The binder covers a largely helical face of the pyrimidine dimer DNA glycosylase from Vitreoscilla, where aromatic and aliphatic side chains form a hydrophobic patch with a polar, charged rim. All structures here are computed, and whether a change helps or harms binding is a prediction that no experiment has checked.

Target sequence: MRLWHHDLLPYLPRSQLLAQWRELNSIYAKEDQHVLINYVYEYPKEDLYAYSLMVVAQMQARGFQIRAWDKYEAYFAAYRTLKPSQLPRQPFAKHHDGAYLNVCFFNLYEKWVCGQKDYPIELFESLKNFWLTKTAAQNSDKEVFLNSLLRSIS

Starting binder: SKRKVKKELKKIIEELLELLKSGKDTRETKRKIKKLARKLLKKLNKNGIMKNSKESERELVQAWGNLDPDLKIDFLEYLADRIVNFFQ

A model of the two together, with the target as the first chain:
């Protein structure tokens, strides 16, 4: 449905990480068109390659076995010789801004609060701590807000 | 009708976003924002989009109101996405 903000990829639960890989493969196979992802075609292909590598790295770190590499390898064939220093460190930087991070975070917060089964508490706590340190310095107001939100949607 | 509810919710969010983005910091503007936010939460709860906001609605509006302006806007954008997905 969407590309999660690149900074949140380490904090995705299993379901969302695997779905992200499937969505990327739809792009590799047919350059799928969707209102929430069409912006990717407006960036250099290096951005999508960098993003794809981040997703792959997260899947591998969790021990997921990726079996369907053919579309990925064909789509990025011309990019295989790029060094890591030649890839954007913040893929889709204009679209994946602070506002997008916040919207993505609230979506993940809701998933955990509503009891998503494959979201471990340690991973969710890491997400929350990342967000509290990444956003504005008024952490006490953010924590009060999150607690009020929890009470409203549980 | 569900289309009518969706239109009403979107209109409230659009009005809130317009007020917040205007940058006006008057007492009247702040009061109007608070009133619209309470109305939004009540309608979200009534329609089952955002459960269990009963006695906590006033607390949530107050806590939201204390956030930095950009974060207030970003939360409303999140709610707009949630409304669209609910009525899909």
């Amino acid at each position: 449905m969407r590309l999660w903000h690149h900074d949140l990829l380490p904090y995705l639960p299993r379901s969302q990480l695997l779905a992200q890989w499937r969505e990327l493969n739809s792009i590799y196979a047919k350059e799928d068109q969707h209102v929430l992802i069409n912006y990717v075609y407006e960036y250099p292909k290096e951005d999508l390659y960098a993003y794809s590598l981040m997703v792959v790295a997260q899947m591998q770190a969790r021990g997921f076995q990726i079996r369907a590499w053919d579309k990925y390898e064909a789509y990025f064939a011309a990019y295989r010789t790029l060094k890591p220093s030649q890839l954007p460190r913040q893929p889709f930087a204009k679209h994946h801004d602070g506002a997008y991070l916040n919207v993505c975070f609230f979506n993940l917060y809701e998933k955990w609060v509503c009891g998503q089964k494959d979201y471990p508490i340690e991973l969710f706590e890491s997400l929350k701590n990342f967000w509290l340190t990444k956003t504005a310095a008024q952490n006490s107001d953010k924590e009060v807000f999150l607690n009020s939100l929890l009470r409203s949607i549980s | 009708s569900k289309r009518k509810v969706k239109k009403e919710l979107k209109k409230i969010i659009e009005e809130l976003l317009e007020l917040l983005k205007s940058g006006k910091d008057t007492r009247e503007t702040k009061r109007k924002i608070k009133k619209l936010a309470r109305k939004l939460l009540k309608k979200l709860n009534k329609n089952g989009i955002m459960k269990n906001s009963k006695e906590s609605e006033r607390e949530l509006v107050q806590a939201w109101g204390n956030l930095d302006p950009d974060l207030k806007i970003d939360f409303l954008e999140y709610l707009a996405d949630r409304i669209v997905n609910f009525f899909q």

The binder's third and fourth helices and nearby loops lie across target Phe106, Phe145 and Leu149, with target Arg2, Glu110 and Arg151 at the edges. Each round alters the template, the best design so far.

## Round 1: L60D

Binder Leu60, in helix 3, rests on target Phe145, Ser148 and Leu149. With aspartate there, predicted affinity decreases sharply. No reliable bound arrangement emerges, probably because a carboxylate is costly to bury against hydrophobic side chains.

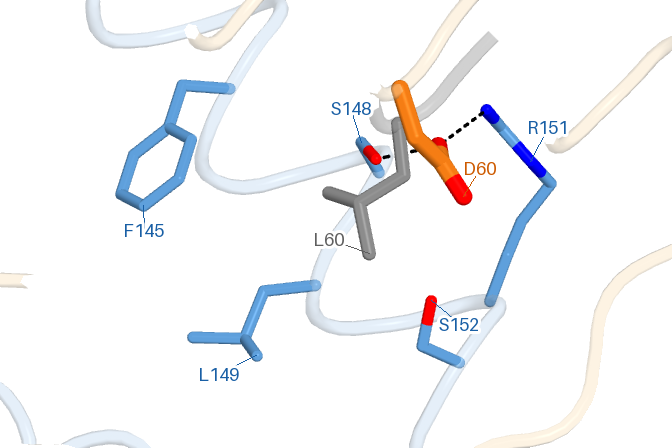
L60D near target Phe145, Ser148 and Leu149, with the old side chain gray, the new one orange and target residues blue. The close-ups each come from a single predicted structure, whose polar contacts are dashed; a bond that most other predictions lack is treated as absent in the text.

## Round 2: D74V

In helix 4, binder Asp74 touches target Ala99 and hydrogen-bonds to target Asn102. The predicted effect of valine is strongly negative. It keeps both neighbours and reaches target Phe106, but the hydrogen bond disappears, as does binder Tyr78's packing against target Glu110. Extra nonpolar contact seems a poor substitute for a polar group here.

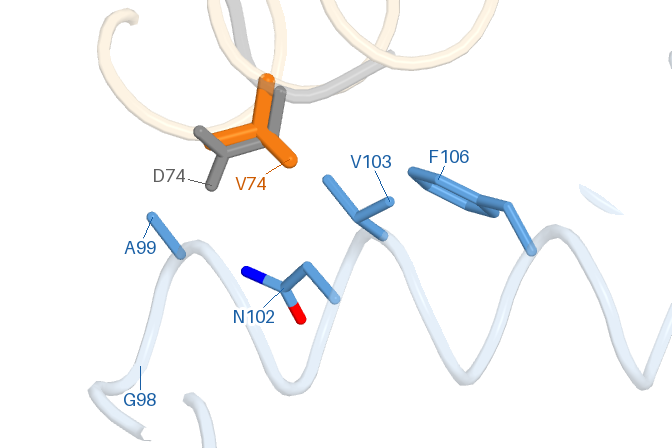
D74V beside target Ala99, Asn102 and Phe106.

## Round 3: N66Y

Binder Asn66, in helix 3, only grazes target Gln138 and Asp141. The tyrosine variant is expected to be a much weaker binder. Its placement on the target is uncertain; the ring may be hard to accommodate, though such faint original contacts explain little.

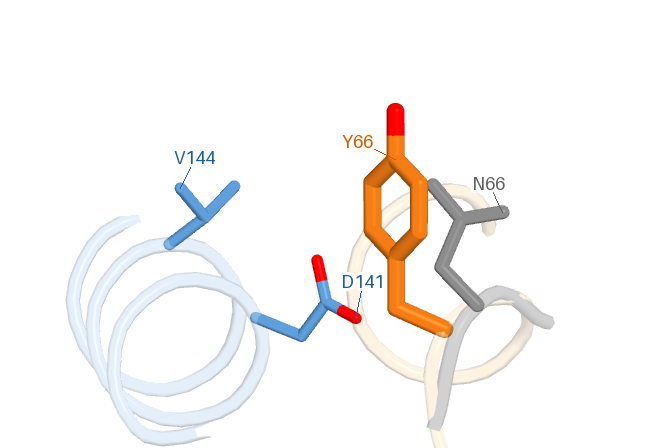
N66Y laid onto the template's pose, near target Asp141 and Val144.

## Round 4: D74E

This change lengthens binder Asp74, the neighbour of target Ala99 and Asn102, by one carbon. Predicted binding is greatly reduced. Glutamate keeps the same contacts, hydrogen bond included, so these do not explain the loss. Together with the valine result, it suggests that the site prefers a side chain both short and polar.

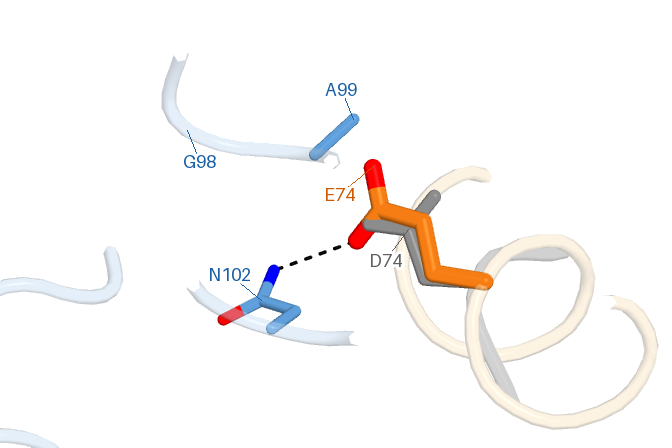
D74E beside target Gly98, Ala99 and Asn102.

## Round 5: S56D

Binder Ser56, in helix 3, brushes target Ser152. Predicted affinity increases with aspartate, and S56D enters the template. The new side chain only skims target Ser148, Arg151 and Ser152, but binder Met50 gains contact with target Ser152, and the backbone of binder Leu60 hydrogen-bonds to target Ser148. Closer seating and a negative charge near the arginine may both contribute.

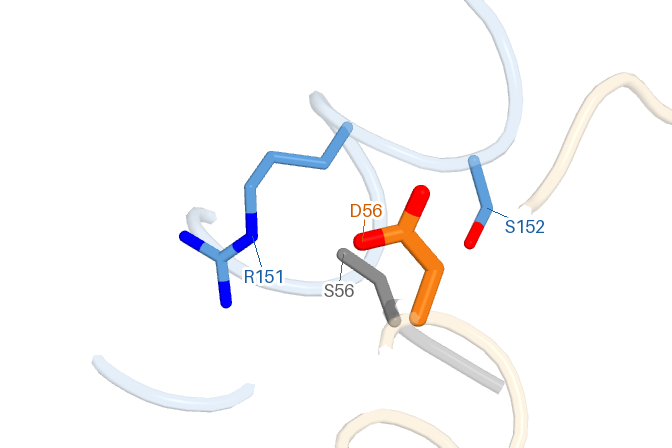
S56D near target Arg151 and Ser152.

## Round 6: L67I

From the loop between helices 3 and 4, binder Leu67 leans on target Lys142 and Phe145. Isoleucine is predicted to be deleterious. It keeps Phe145 but trades Lys142 for target Asp141, suggesting that branching closer to the backbone fits this spot less well.

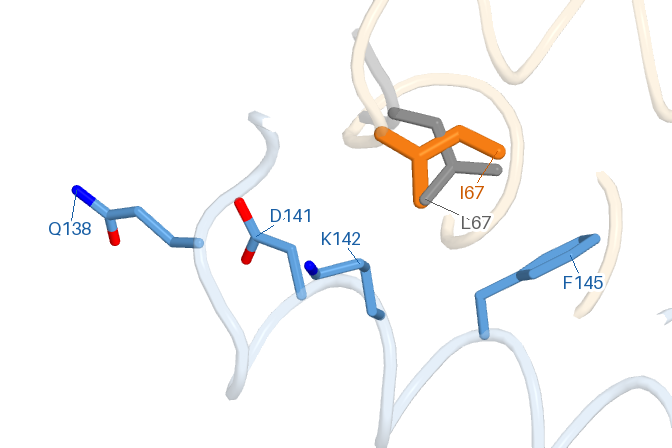
L67I among target Asp141, Lys142 and Phe145.

## Round 7: N52H+F75R+D81A

Binder loop residue Asn52 sits against target Ser152. In helix 4, binder Phe75 covers target Phe106, Phe145 and Leu149, while binder Asp81 lightly touches target Arg2 and Val103. Together the changes cause a large decrease in predicted affinity. The complex cannot be modelled with confidence. A charge in the hydrophobic centre is the likeliest cause, although F75R is not isolated.

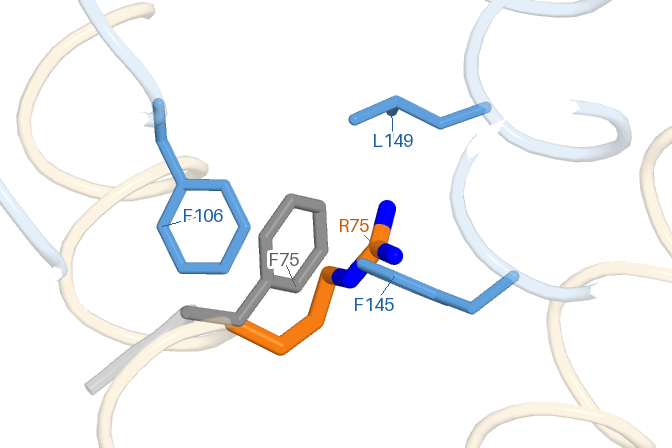
F75R laid onto the template's pose, facing target Phe106, Phe145 and Leu149.

## Round 8: K51A+L71E+F75R

Binder Lys51, in a loop, shares a backbone-to-backbone hydrogen bond with target Ser152. Binder Leu71, in helix 4, nestles among target Asn102, Phe106, Trp131 and Lys142, and binder Phe75 spans the hydrophobic patch. The predicted effect is severely negative. The binder shifts position: Ala51 has no lasting contact, Glu71 keeps only target Trp131, and Arg75 only target Phe106. Replacing two hydrophobic side chains with charges plausibly undoes the original fit.

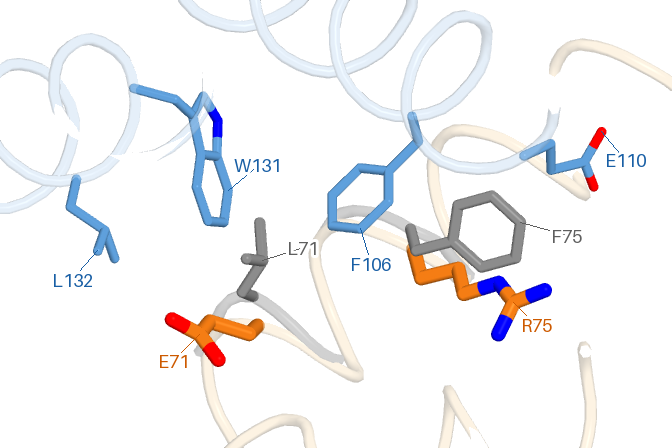
L71E+F75R with the old binder laid onto the new pose, near target Phe106, Glu110 and Trp131.

## Round 9: R58K

Binder Arg58, in helix 3, makes no consistent contact with the target. Lysine is predicted to be neutral, and the template stays. It also remains clear of the target, as suits a swap that preserves charge outside the interface.

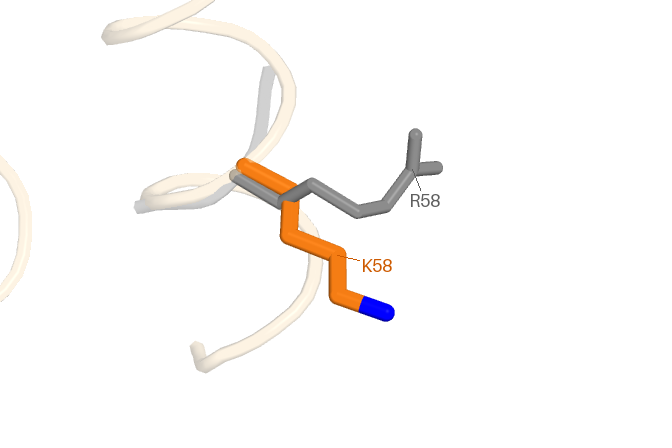
R58K, with no target residue close enough to draw.

## Round 10: F75L

Binder Phe75, which bridges target Phe106, Phe145 and Leu149, becomes a smaller hydrophobic residue. A far weaker binder is expected. No dependable pose is found. Hydrophobicity alone appears insufficient: the site probably needs the ring's size and flat face, which neither leucine nor arginine reproduces.

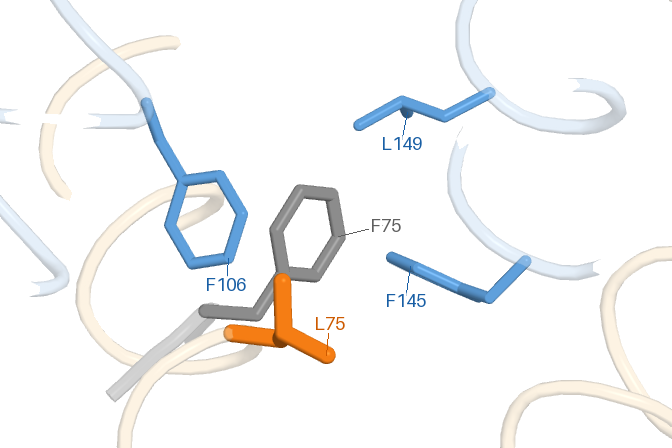
F75L against target Phe106, Phe145 and Leu149.

## Round 11: D56Y+W64M+D74I

Binder Asp56 skims target Ser148, Arg151 and Ser152; binder Trp64, in helix 3, lies on target Phe145; and binder Asp74 meets target Ala99 and Asn102. Predicted binding is heavily reduced. The binder has no well-defined placement, and the changes cannot be separated, though isoleucine repeats the branched, nonpolar chemistry that fared badly in D74V.

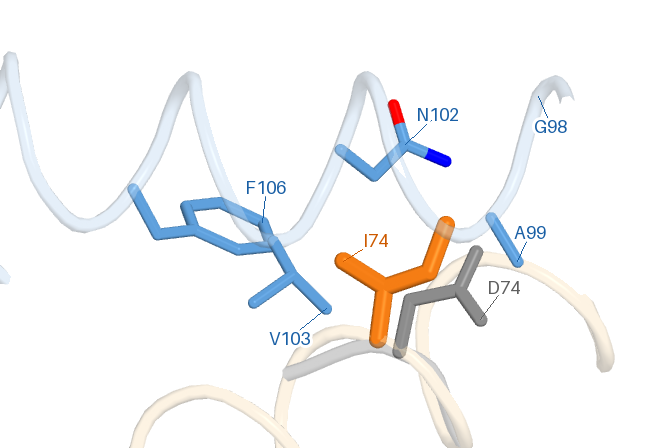
D74I laid onto the template's pose, near target Ala99, Asn102 and Phe106.

## Round 12: L44M+W64L+D74S

Binder Leu44, in helix 2, lies away from the interface. Binder Trp64 contacts target Phe145, and binder Asp74 touches target Ala99 and hydrogen-bonds to Asn102. The combination is predicted to be beneficial, and all three changes join S56D in the template.

Met44 stays off the target, Leu64 retains Phe145, and Ser74 touches Asn102 while hydrogen-bonding to the backbone of Ala99. Binder Asn66 and Leu67 now press against target Asp141, and binder Asp68 hydrogen-bonds to the backbone of target Ala137. Smaller side chains at 64 and 74 may let the intervening loop settle closer, but no single change can be credited.

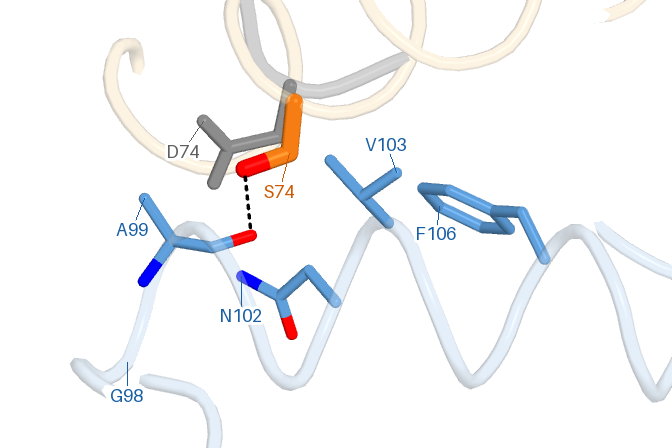
D74S beside target Gly98, Ala99 and Asn102.

## Round 13: N66K+D68E+D81E

Binder Asn66 touches target Asp141, and binder loop residue Asp68 bonds to the backbone of target Ala137. Binder Asp81 now has a salt bridge with target Arg2 and a hydrogen bond to target Asn107. Predicted binding is essentially unchanged, so the template stands. Lys66 and Glu81 preserve their contacts, Glu68 rests on target Ala136 and Ala137 without the hydrogen bond, and binder Asn52 gains one to target Ser152. These rim positions seem to accept longer, flexible polar residues.

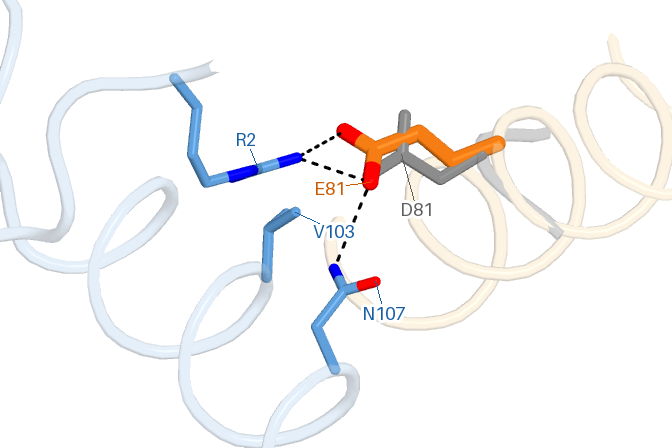
D81E near target Arg2, Val103 and Asn107.

## Round 14: D56N+L64F+R82K

In this template, binder Asp56 forms a salt bridge with target Arg151, and binder Leu64 touches target Phe145. Binder Arg82, in helix 4, pairs with target Glu110 and reaches Ile153. Predicted affinity decreases.

Asn56 touches Arg151 without the charge pairing, Phe64 keeps Phe145, and Lys82 holds Glu110 but loses Ile153. Despite a few new contacts elsewhere, the binder also gives up its hold on target Asp141 and its backbone hydrogen bond to target Ser148. Several gains from rounds 5 and 12 thus vanish, which may account for the decline.

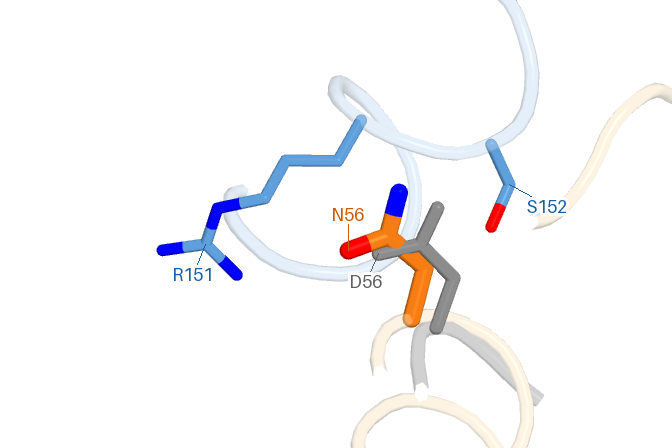
D56N near target Arg151 and Ser152.

## Round 15: E14D+N52A+D81E

Binder Glu14, in helix 1, is off the interface; binder Asn52 touches target Ser152; and binder Asp81 engages target Arg2 and Asn107. The predicted effect is about neutral, and nothing is carried forward. Asp14 remains out of contact, while Ala52 and Glu81 keep their partners, perhaps making up little difference overall, although binder Asn66 loses target Asp141 and binder Asp68 loses its hydrogen bond to target Ala137.

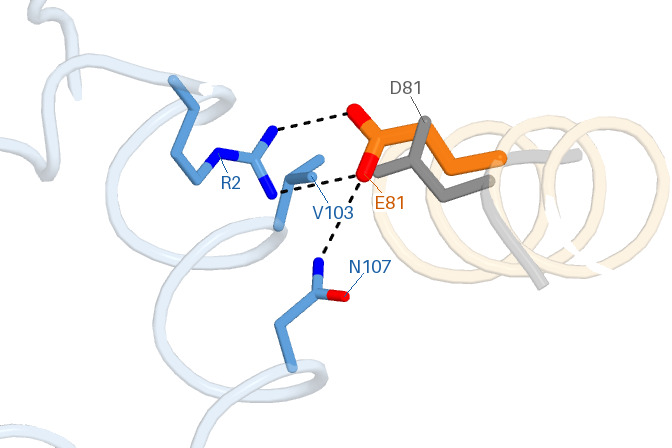
D81E with target Arg2, Val103 and Asn107.

## Round 16: N52A

Binder Asn52, next to target Ser152, is now shortened on its own. This variant is expected to be a weaker binder. Ala52 loses steady contact, and binder Met50 leaves target Ile153. Hydrogen bonds to target Ser148 and Asn107 disappear, while binder Ser74 gains one to target Asn102. Asparagine may help steady this loop, but round 15 suggests that the need depends on context.

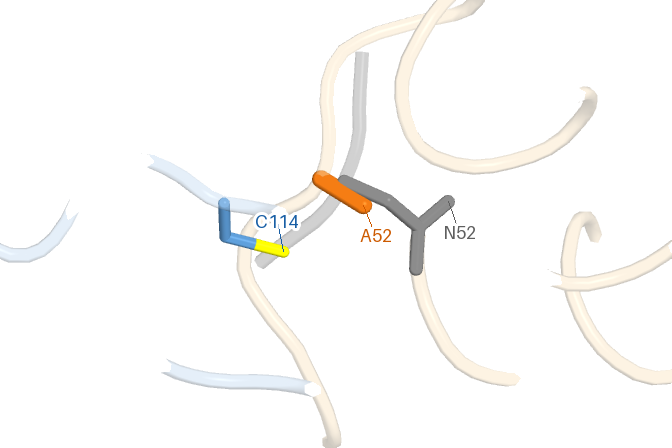
N52A with the old binder laid onto the new pose, near target Cys114.

## Round 17: R27K+N52A+D68E

Binder Arg27, in helix 2, has no regular target partner. Binder Asn52 meets target Ser152, and binder Asp68 bonds to the backbone of target Ala137. The predicted effect is negative. The binder sits differently, with Ala52 just grazing target Cys114 and neither Lys27 nor Glu68 holding a contact. N52A could be enough to explain the decline, given its result alone.

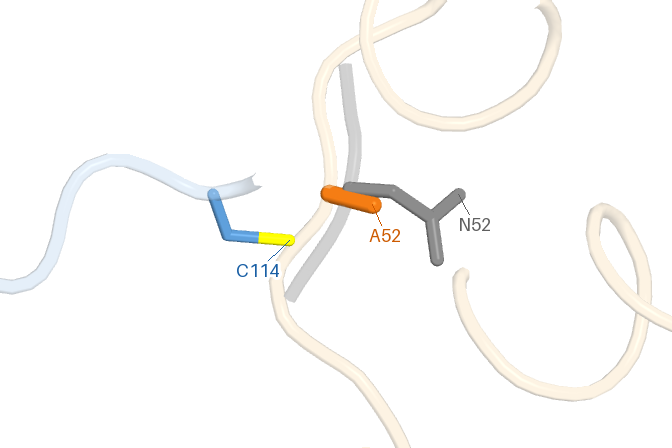
N52A with the old binder overlaid on the new pose, beside target Cys114.

## Round 18: Y78W

Binder Tyr78, in helix 4, lies against target Phe106, Asn107 and Glu110 and hydrogen-bonds to the glutamate. Tryptophan is predicted to be highly deleterious. No convincing bound pose results, possibly because the larger ring crowds the site and lacks the hydroxyl that reaches Glu110.

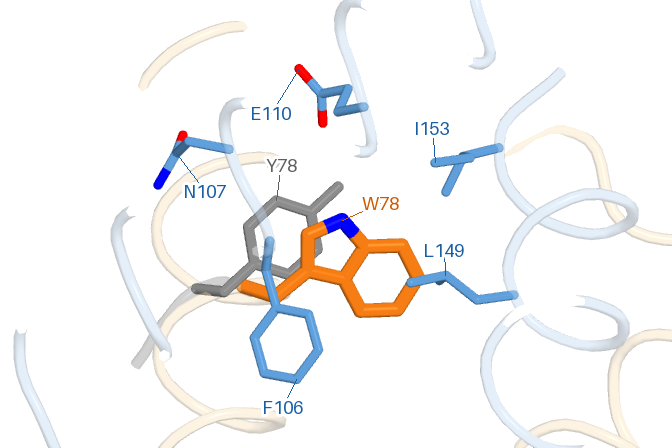
Y78W laid onto the template's pose, near target Phe106, Asn107 and Glu110.

## What this target wants

The best design is the round 12 template, carrying L44M+S56D+W64L+D74S. Its interface is modelled with confidence, and its predicted binding is improved over the start.

Final binder: SKRKVKKELKKIIEELLELLKSGKDTRETKRKIKKLARKLLKKMNKNGIMKNSKEDERELVQALGNLDPDLKISFLEYLADRIVNFFQ

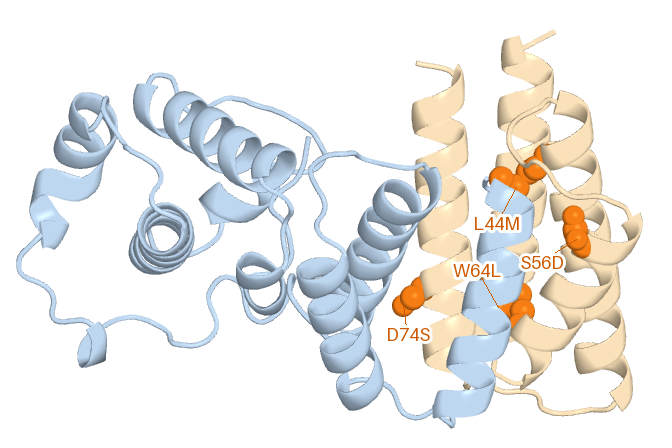
The whole final complex, with the target pale blue, the binder pale orange and side chains that differ from the start as orange spheres.

The predictions favor a closely fitted hydrophobic centre. Binder Phe75 and Leu60 cover target Phe145 and Leu149, with Phe75 also reaching Phe106. Leucines at binder positions 64, 67 and 71 extend that surface, though the evidence for 64 and 71 comes only from combined changes. Binder Tyr78 supplies both a ring for target Phe106 and a hydroxyl for target Glu110.

Around the rim, the predictions favor complementary charges: binder Asp56 and Glu59 facing target Arg151, aspartate or glutamate at binder position 81 facing target Arg2, and binder Arg82 facing target Glu110. Binder position 74 appears to need a short polar residue such as serine, and Asn52 is the safer choice beside target Ser152.

They argue against charges in the hydrophobic centre, a smaller side chain at binder position 75, tryptophan at 78, tyrosine at 66, isoleucine at 67, and longer or branched nonpolar residues at 74. Even chemically similar replacements can be costly in predicted affinity where the binder meets this surface closely.